# Designing a minibinder for a TlpA family protein disulfide reductase

The target is a TlpA family protein disulfide reductase from Gammaproteobacteria.

Target sequence: MRRFKTRLSLVAKTLGLLLIALGTVKADQLPSALKSFEGRIVYVDFWASWCSPCRRAVPWLNAMQRKYGNSAFTIVGVNLDEDRNAANAFLGEHAVAYPVVFDPSGELARYFEIKGMPSTIILDTAGKELARHVGFFTDKTDHYEKTIQAVLAAQ

Starting binder: MLTMKQRFKRFMKREYRRNGGRISAKTVLLRFAEEEDDPDLEQYFAELYFFARDNRDSFDFDD

Folding the sequences together gives this model.
Amino acid sequence: MRRFKTRLSLVAKTLGLLLIALGTVKADQLPSALKSFEGRIVYVDFWASWCSPCRRAVPWLNAMQRKYGNSAFTIVGVNLDEDRNAANAFLGEHAVAYPVVFDPSGELARYFEIKGMPSTIILDTAGKELARHVGFFTDKTDHYEKTIQAVLAAQ
Amino acid sequence: MLTMKQRFKRFMKREYRRNGGRISAKTVLLRFAEEEDDPDLEQYFAELYFFARDNRDSFDFDD
């Protein structure tokens, strides 16, 4: 009975199942640009080379990568510059010491609905959003770090 | 009273007209940020940046 048999009916049934599966997978799946980080907690920092508070965050992000970075956790910088040369100059000048993904089209920023900069999103091991915040405030860095610790402890 | 986004749209139209389209979206945003002197502006930096990029070839958009 299950392999039946009007071919139009079979195609419609198969397409319906695929659409349901694709919708479910998309809701739970990392964007392709972040796929290599799957299986880790990902602390995503959206930034641009012309963004002064993004620059101020770099020493702290480097410190968090040194302290917590391993097979279970990573910082990932997502760059929003249209000009790759500007992005690369920033990366060299400020000694960025964590992985960077380039998003010149803004596809990742739109996927995550980023409005401000810098923006932080923390993703679980399956790519589900656990937390977000906007901005970088030096008087809140203890709070940012406690959030990292809490997420790691809950795994 | 104009919202911050409405003020940015008007500023952007002015800057693109004055510069003949030779001004970048980042430069328009940074000049606006200096003029507005609004501490909450960073909450919109990505949104305004992409809006300026998406509309740099157009002078006809709603306020």
């Amino acid at each position: 009975m299950r392999r039946f048999k009007t071919r139009l009916s079979l195609v419609a049934k198969t397409l319906g199942l695929l659409l349901i599966a694709l919708g479910t997978v998309k809701a739970d799946q990392l964007p392709s640009a972040l796929k290599s980080f799957e299986g880790r907690i990902v602390y995503v920092d959206f930034w641009a080379s012309w963004c002064s508070p993004c620059r101020r965050a770099v020493p702290w992000l480097n410190a968090m990568q040194r302290k917590y970075g391993n097979s279970a956790f990573t910082i990932v910088g997502v760059n929003l510059d249209e000009d790759r040369n500007a992005a690369n100059a920033f990366l060299g000048e400020h000694a960025v010491a964590y992985p960077v993904v380039f998003d010149p089209s803004g596809e990742l920023a739109r996927y995550f609905e980023i409005k401000g900069m810098p923006s932080t999103i923390i993703l679980d091991t399956a790519g589900k959003e656990l937390a977000r915040h906007v901005g970088f405030f030096t008087d809140k860095t203890d709070h940012y770090e406690k959030t990292i610790q809490a997420v790691l402890a809950a795994q | 009273m104009l919202t911050m986004k409405q003020r940015f749209k008007r500023f952007m139209k002015r800057e693109y007209r004055r510069n003949g389209g030779r001004i970048s979206a980042k430069t328009v945003l940074l000049r606006f940020a200096e003029e507005e002197d609004d501490p909450d502006l960073e909450q919109y930096f990505a949104e305004l940046y992409f809006f300026a990029r998406d509309n740099r070839d157009s002078f006809d958009f709603d306020d």

All structures and outcomes here come from computational prediction of the interface, and none is measured.

## A46G

Is it true that A46G and the running best, for now the starting binder, bind about equally? No, the variant is predicted to bind far worse.

Ala46, in the binder's third helix, rests against target Ile114 and Lys115 and forms a backbone hydrogen bond with Lys115. With glycine, no reliable bound arrangement emerges. Losing the methyl group probably costs both a close fit and helix stability.

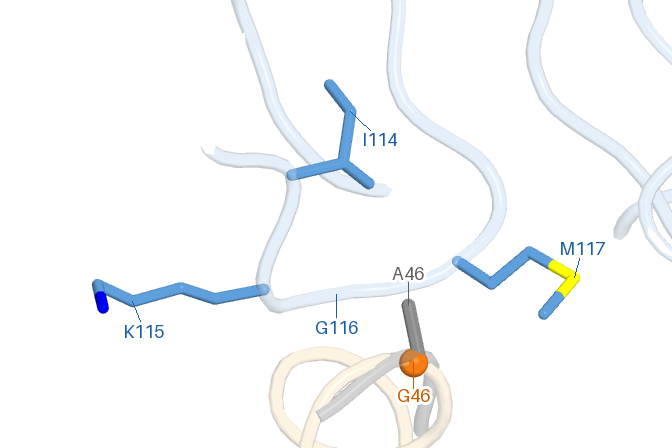
A46G is overlaid on the earlier pose near target Ile114, Lys115, Gly116 and Met117, with the old side chain gray, the new one orange and target residues blue. Throughout, dashed lines are the polar contacts of just the one model drawn; the text follows the consensus of the predictions, so the two can differ.

## Y49R

Is the binder worse after Y49R than the running best? Yes, its predicted binding is much weaker.

Binder Tyr49, also in the third helix, lies against target Trp50 and hydrogen-bonds to the backbone of target Leu80 and Glu82. The arginine variant cannot be placed with confidence. Arginine can donate hydrogen bonds, but its flexible, charged chain is probably a poor substitute for a rigid ring.

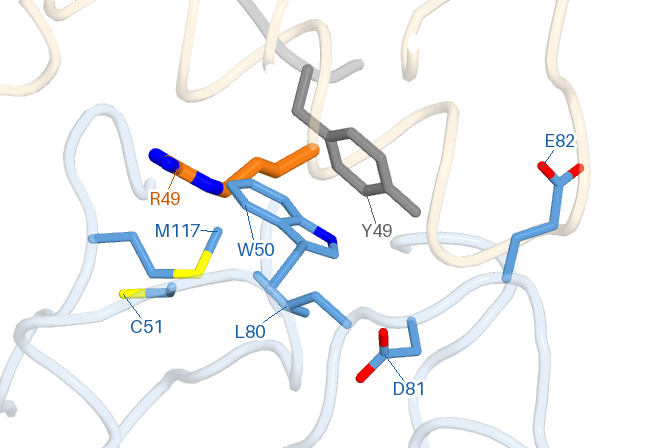
Y49R is overlaid on the earlier pose near target Trp50, Leu80, Asp81 and Glu82.

## A46W

Does A46W reduce affinity for the target? Yes, predicted affinity drops sharply.

Alanine's snug contact with target Ile114 and Lys115 gives way to an uncertain placement of the binder. The helix runs close to the target backbone here, likely leaving no room for tryptophan.

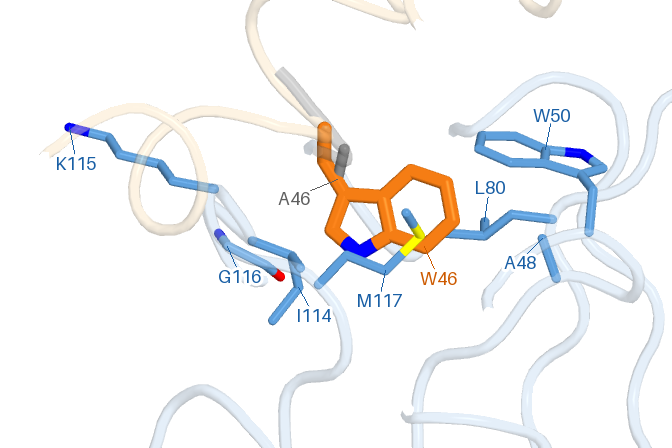
A46W is shown with target Trp50, Leu80 and Ile114 through Met117.

## F50E

How would you characterise the impact of F50E on the bound state? The modelled complex is strongly destabilised.

Binder Phe50 extends from the third helix onto target Leu80, Gly106 and Ala109. Glutamate yields no dependable model of the complex, plausibly because it removes a hydrophobic ring and brings charge to a largely nonpolar patch.

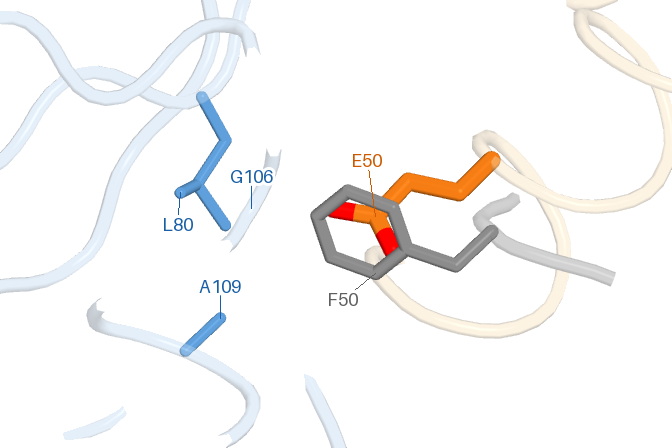
F50E is shown with target Leu80, Gly106 and Ala109.

## Y49M

What does Y49M do to binding strength? Computed binding strength falls steeply.

Methionine is hydrophobic but lacks tyrosine's ring and hydroxyl, and the binder finds no convincing position. Together with Y49R, this suggests that the site needs both a flat face for target Trp50 and hydrogen bonding to the Leu80 and Glu82 backbone.

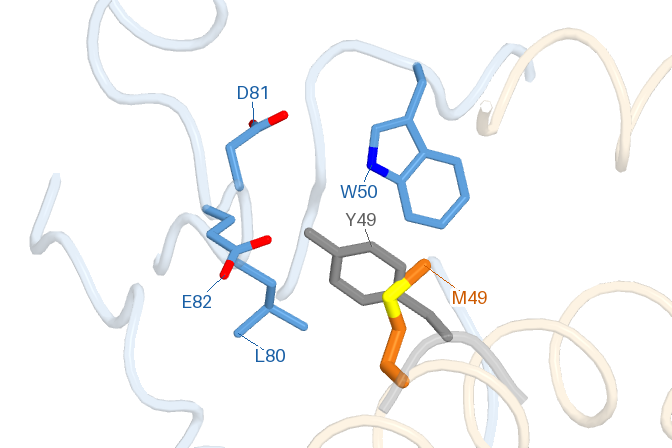
Y49M is overlaid on the earlier pose near target Trp50, Leu80, Asp81 and Glu82.

## K26V

True or false: the K26V variant and the running best bind about equally? False, the variant is predicted to bind better.

Position 26, in the binder's second helix, touches target Trp50 as either lysine or valine. With valine, binder Phe45 also reaches Trp50, and binder Tyr49 gains contact with target Leu80. A compact, nonpolar side chain may let these neighbours settle closer. This candidate becomes the running best.

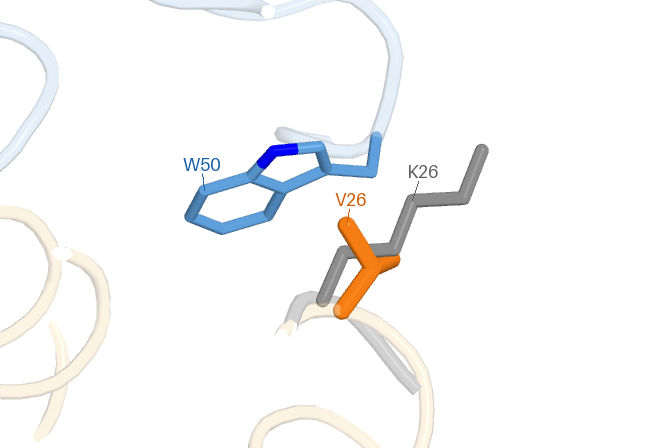
K26V is shown beside target Trp50.

## L30Q

Does L30Q make a worse binder than the running best? No, it is expected to bind about the same.

Leu30, one turn along the second helix, leans on target Trp50, whereas glutamine only grazes it. That hydrophobic contact therefore seems to contribute little. The running best keeps leucine.

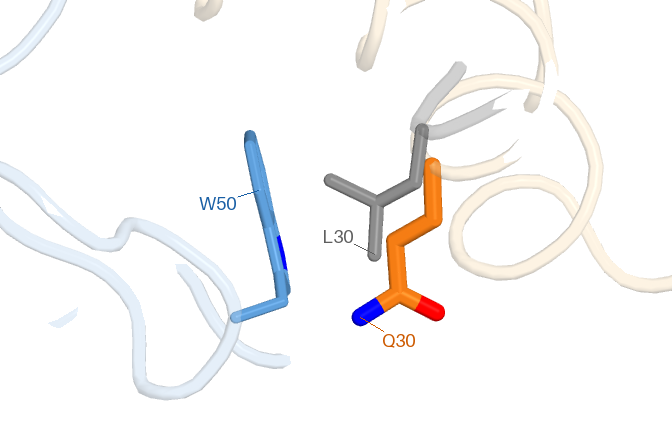
L30Q is shown beside target Trp50.

## V26M

Does V26M lower the binder's affinity? Yes, computed affinity decreases greatly.

Valine sits against target Trp50, while the methionine variant has no trustworthy bound arrangement. Hydrophobicity alone is apparently insufficient, and valine's short, branched shape may matter. Length cannot be the whole explanation, since the original lysine was accommodated.

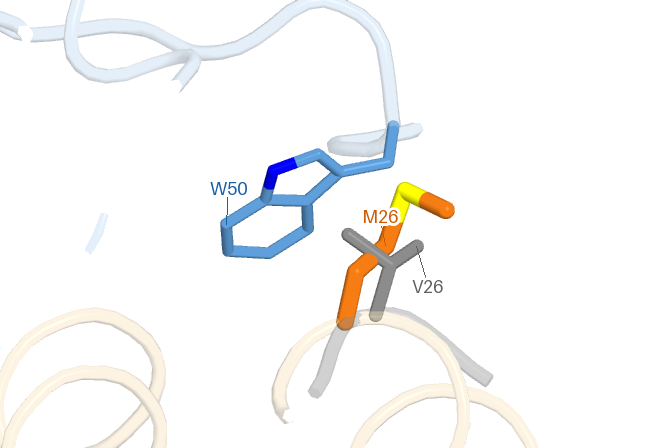
V26M is shown beside target Trp50.

## L30F

How does L30F affect the bound state? It is predicted to be heavily destabilised.

Phenylalanine touches target Trp50 just as leucine does, but contacts disappear elsewhere. Binder Phe45 loses its backbone hydrogen bond with target Lys115, and binder Tyr49 slips off target Leu80. Since glutamine is tolerated here, the likely problem is a bulky ring nudging the third helix out of place.

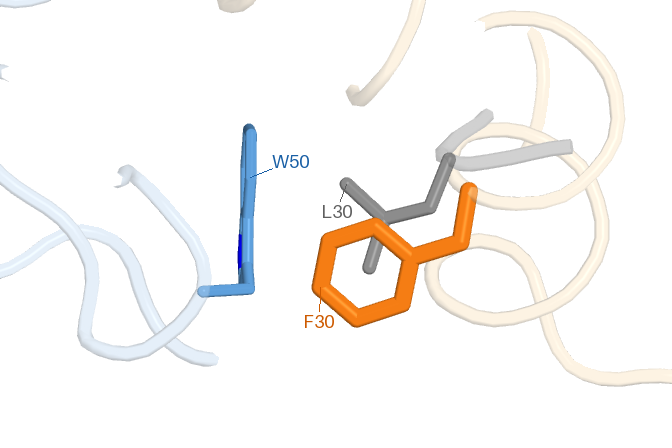
L30F is shown beside target Trp50.

## F45M

What is the impact of F45M on binding strength? Predicted binding strength increases.

Phe45, in the binder's third helix, contacts target Trp50 and Met117 and forms a backbone hydrogen bond with Lys115. Methionine keeps only the Trp50 contact, while binder Ala46 now meets Met117. A slimmer, flexible side chain may allow the helix to seat better, though the contacts alone do not explain the gain. The running best now carries K26V/F45M.

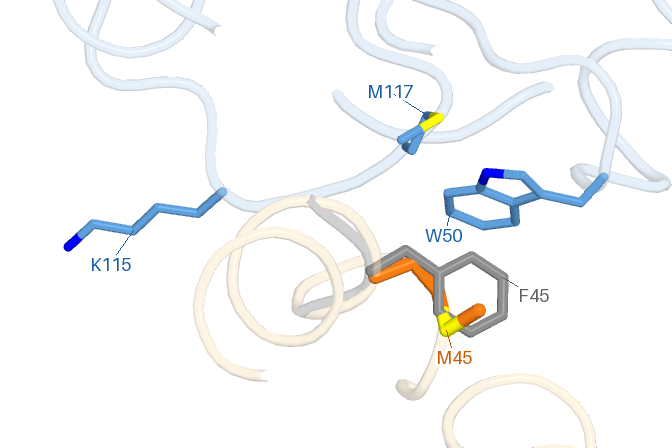
F45M is shown with target Trp50, Lys115 and Met117.

## V26A

Is it true that V26A binds about as well as the running best? No, it is modelled as binding worse.

Alanine still touches target Trp50, so the contacts offer no clear explanation. Its smaller side chain presumably fills the space beside the ring less completely. Valine stays.

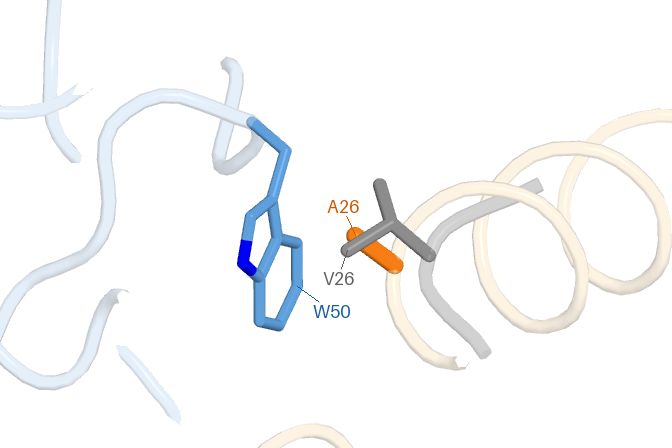
V26A is shown beside target Trp50.

## Q43N

Is the binder worse after Q43N? No, predicted binding is about the same.

In the running best, Gln43 of the third helix forms a backbone hydrogen bond with target Gly116 and touches Val134. The shorter asparagine keeps the bond but no longer reaches Val134, suggesting that this side-chain contact is dispensable. Glutamine is retained.

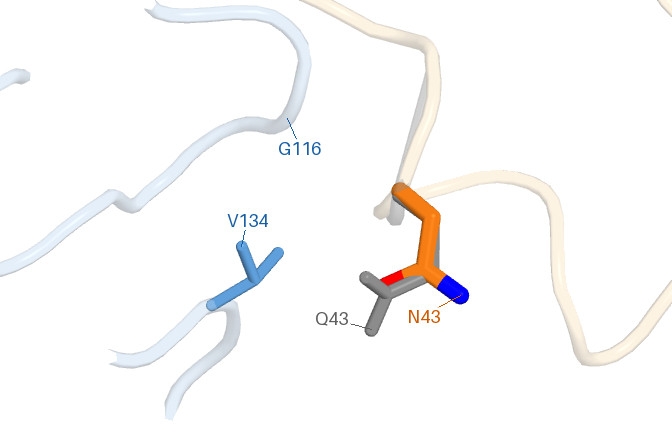
Q43N is shown with target Gly116 and Val134.

## L29M

Does L29M reduce affinity for the target? No, computed affinity seems steady.

Leucine and methionine both contact target Trp50 from the second helix. In the variant, binder Glu42 gains a salt bridge with target Arg56 and a hydrogen bond to the Phe136 backbone, and binder Met45 reaches target Cys51. Meanwhile, binder Tyr49 loses its hydrogen bond to the target's Glu82 backbone. These shifts may offset one another, and the change is not carried forward.

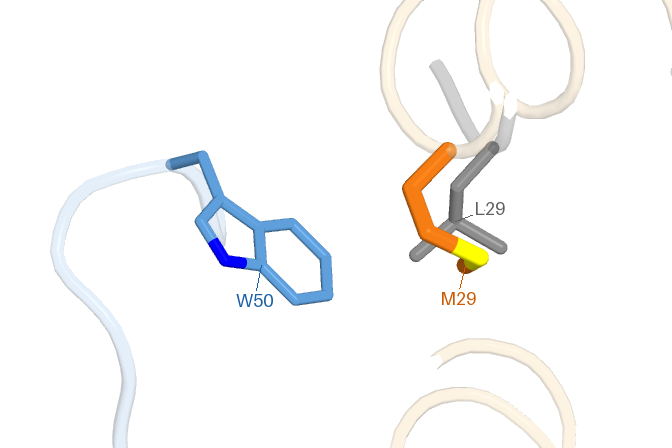
L29M is shown beside target Trp50.

## V26Q

How would you describe the effect of V26Q on the bound state? The predicted complex is severely destabilised.

Valine's contact with target Trp50 gives way to an unresolved placement of the binder. Glutamine is polar and lacks valine's compact branching. Every alternative tried here does worse than valine, pointing to a preference for that shape, although why lysine allows a defined complex when glutamine and methionine do not is unclear.

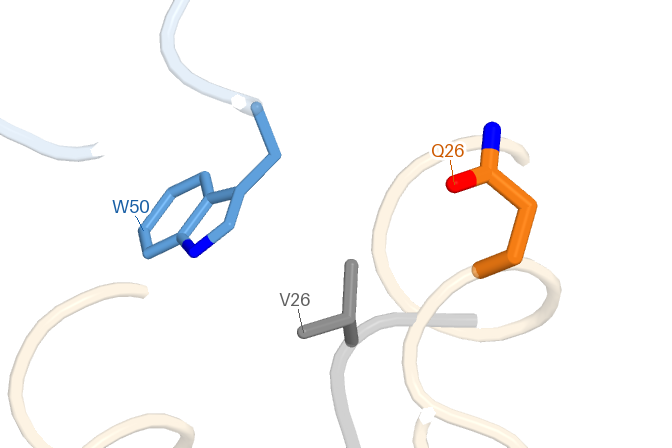
V26Q is overlaid on the earlier pose beside target Trp50.

## E47K

What happens to binding strength with E47K? It is predicted to decrease sharply.

Glu47, in the binder's third helix, lies along target Lys115 and shares a backbone hydrogen bond with it. Lysine preserves the bond but loses the packing. Although the glutamate forms no modelled salt bridge, reversing its charge puts like charges close together, so repulsion is a reasonable inference.

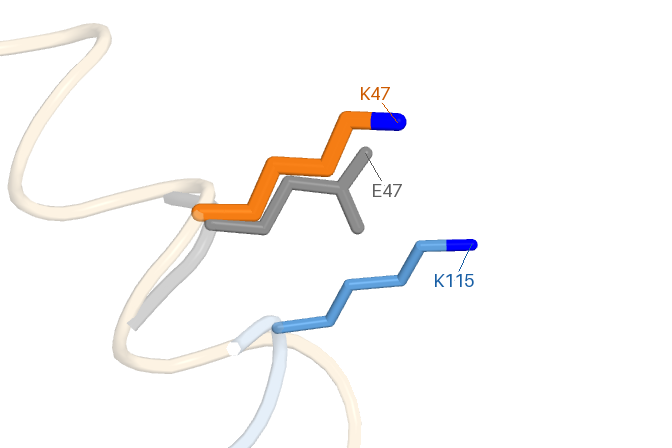
E47K is shown beside target Lys115.

## A46E

True or false: A46E and the running best bind about equally? False, the variant is expected to bind far worse.

Binder Ala46 now nestles against the target loop from Ile114 through Met117, retaining its backbone hydrogen bond with Lys115. Glutamate leaves the binder without a credible position. The target's nearby lysine does not rescue it, probably because the space is too tight for a long, charged side chain.

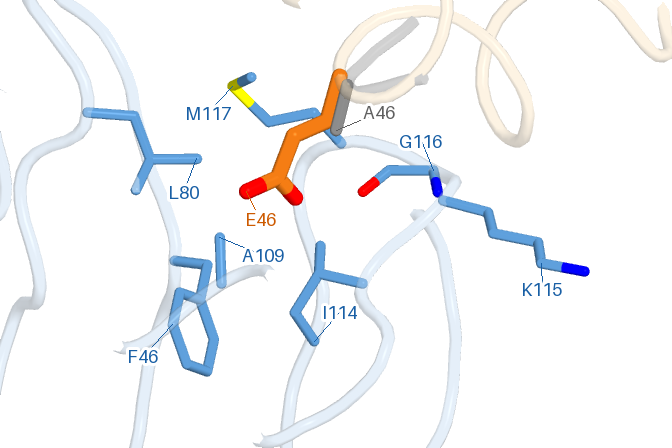
A46E is overlaid on the earlier pose near target Phe46, Leu80, Ala109 and Ile114 through Met117.

## E42D

Does E42D give a worse binder than the running best? No, modelled binding is about equal.

Glu42, in the binder's third helix, touches target Pro53 and forms a backbone hydrogen bond with Met117. Aspartate gives up the proline contact but keeps the bond and the negative charge, which seems to suffice. The running best is unchanged.

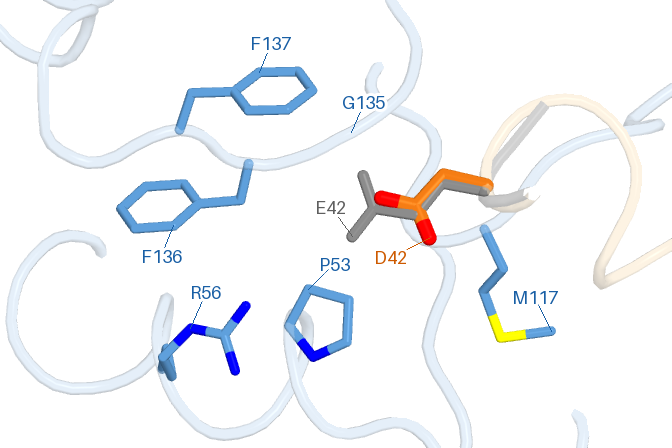
E42D is shown with target Pro53, Arg56, Met117 and Phe136.

## A46K

Does A46K weaken affinity for the target? Yes, predicted affinity is much lower.

Where alanine fits against target Ile114 through Met117, lysine produces no reliable complex. Both charges, a large ring and glycine all fare badly here, suggesting a space that needs a methyl group and accepts little more.

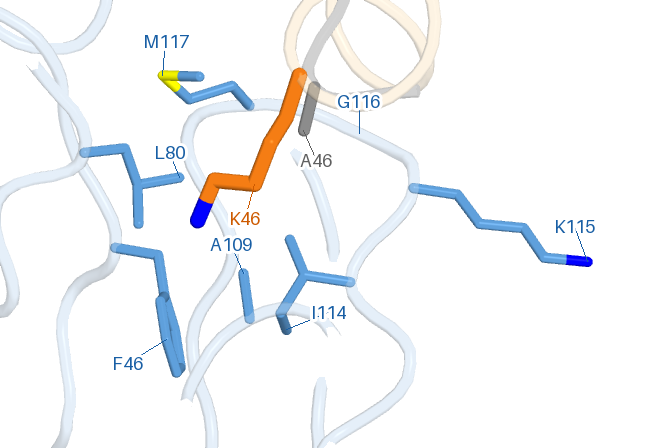
A46K is overlaid on the earlier pose near target Phe46, Leu80, Ala109 and Ile114 through Met117.

## The resulting design

The best design overall carries K26V/F45M. It is predicted to bind far better than the starting binder, and its interface is modelled with confidence.

Final binder: MLTMKQRFKRFMKREYRRNGGRISAVTVLLRFAEEEDDPDLEQYMAELYFFARDNRDSFDFDD

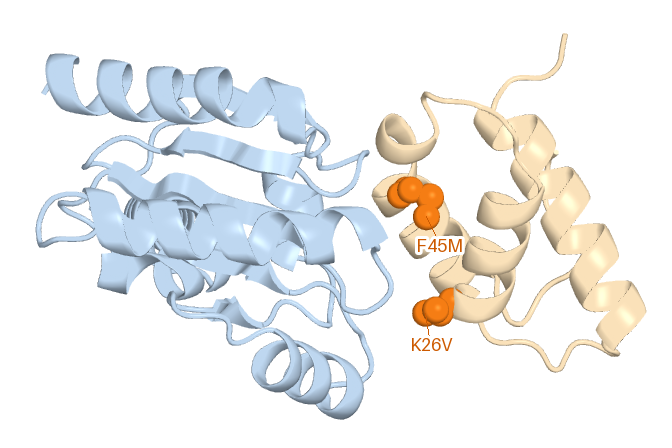
The whole final complex shows the target in pale blue, the binder in pale orange and the side chains that differ from the start as orange spheres.

## What this target wants from a binder

The predictions favor a well-fitted hydrophobic cluster around target Trp50. Compact, branched valine does best among the residues tried at binder position 26, and flexible methionine beats phenylalanine at 45. Position 29 accepts leucine or methionine, while 30 accepts leucine or glutamine but disfavors bulky phenylalanine.

They also favor holding the third helix close to the target loop from Ile114 to Met117, with backbone hydrogen bonds from binder positions 42, 43, 46 and 47. Shorter, similar side chains are tolerated at 42 and 43. Position 46 calls for alanine, and 47 prefers glutamate to a positive charge beside target Lys115.

Further along, the models favor binder Tyr49 for its ring and its hydrogen bonds to the target backbone, and binder Phe50 for covering target Leu80, Gly106 and Ala109. Binder Arg53 and Arg56 form salt bridges with target Glu82, though no candidate tests their importance.

The changes to avoid, by these predictions, are glycine, bulk or charge at 46, loss of the aromatic side chain at 49, a negative charge at 50, and either trimming valine at 26 or swapping it for a longer chain.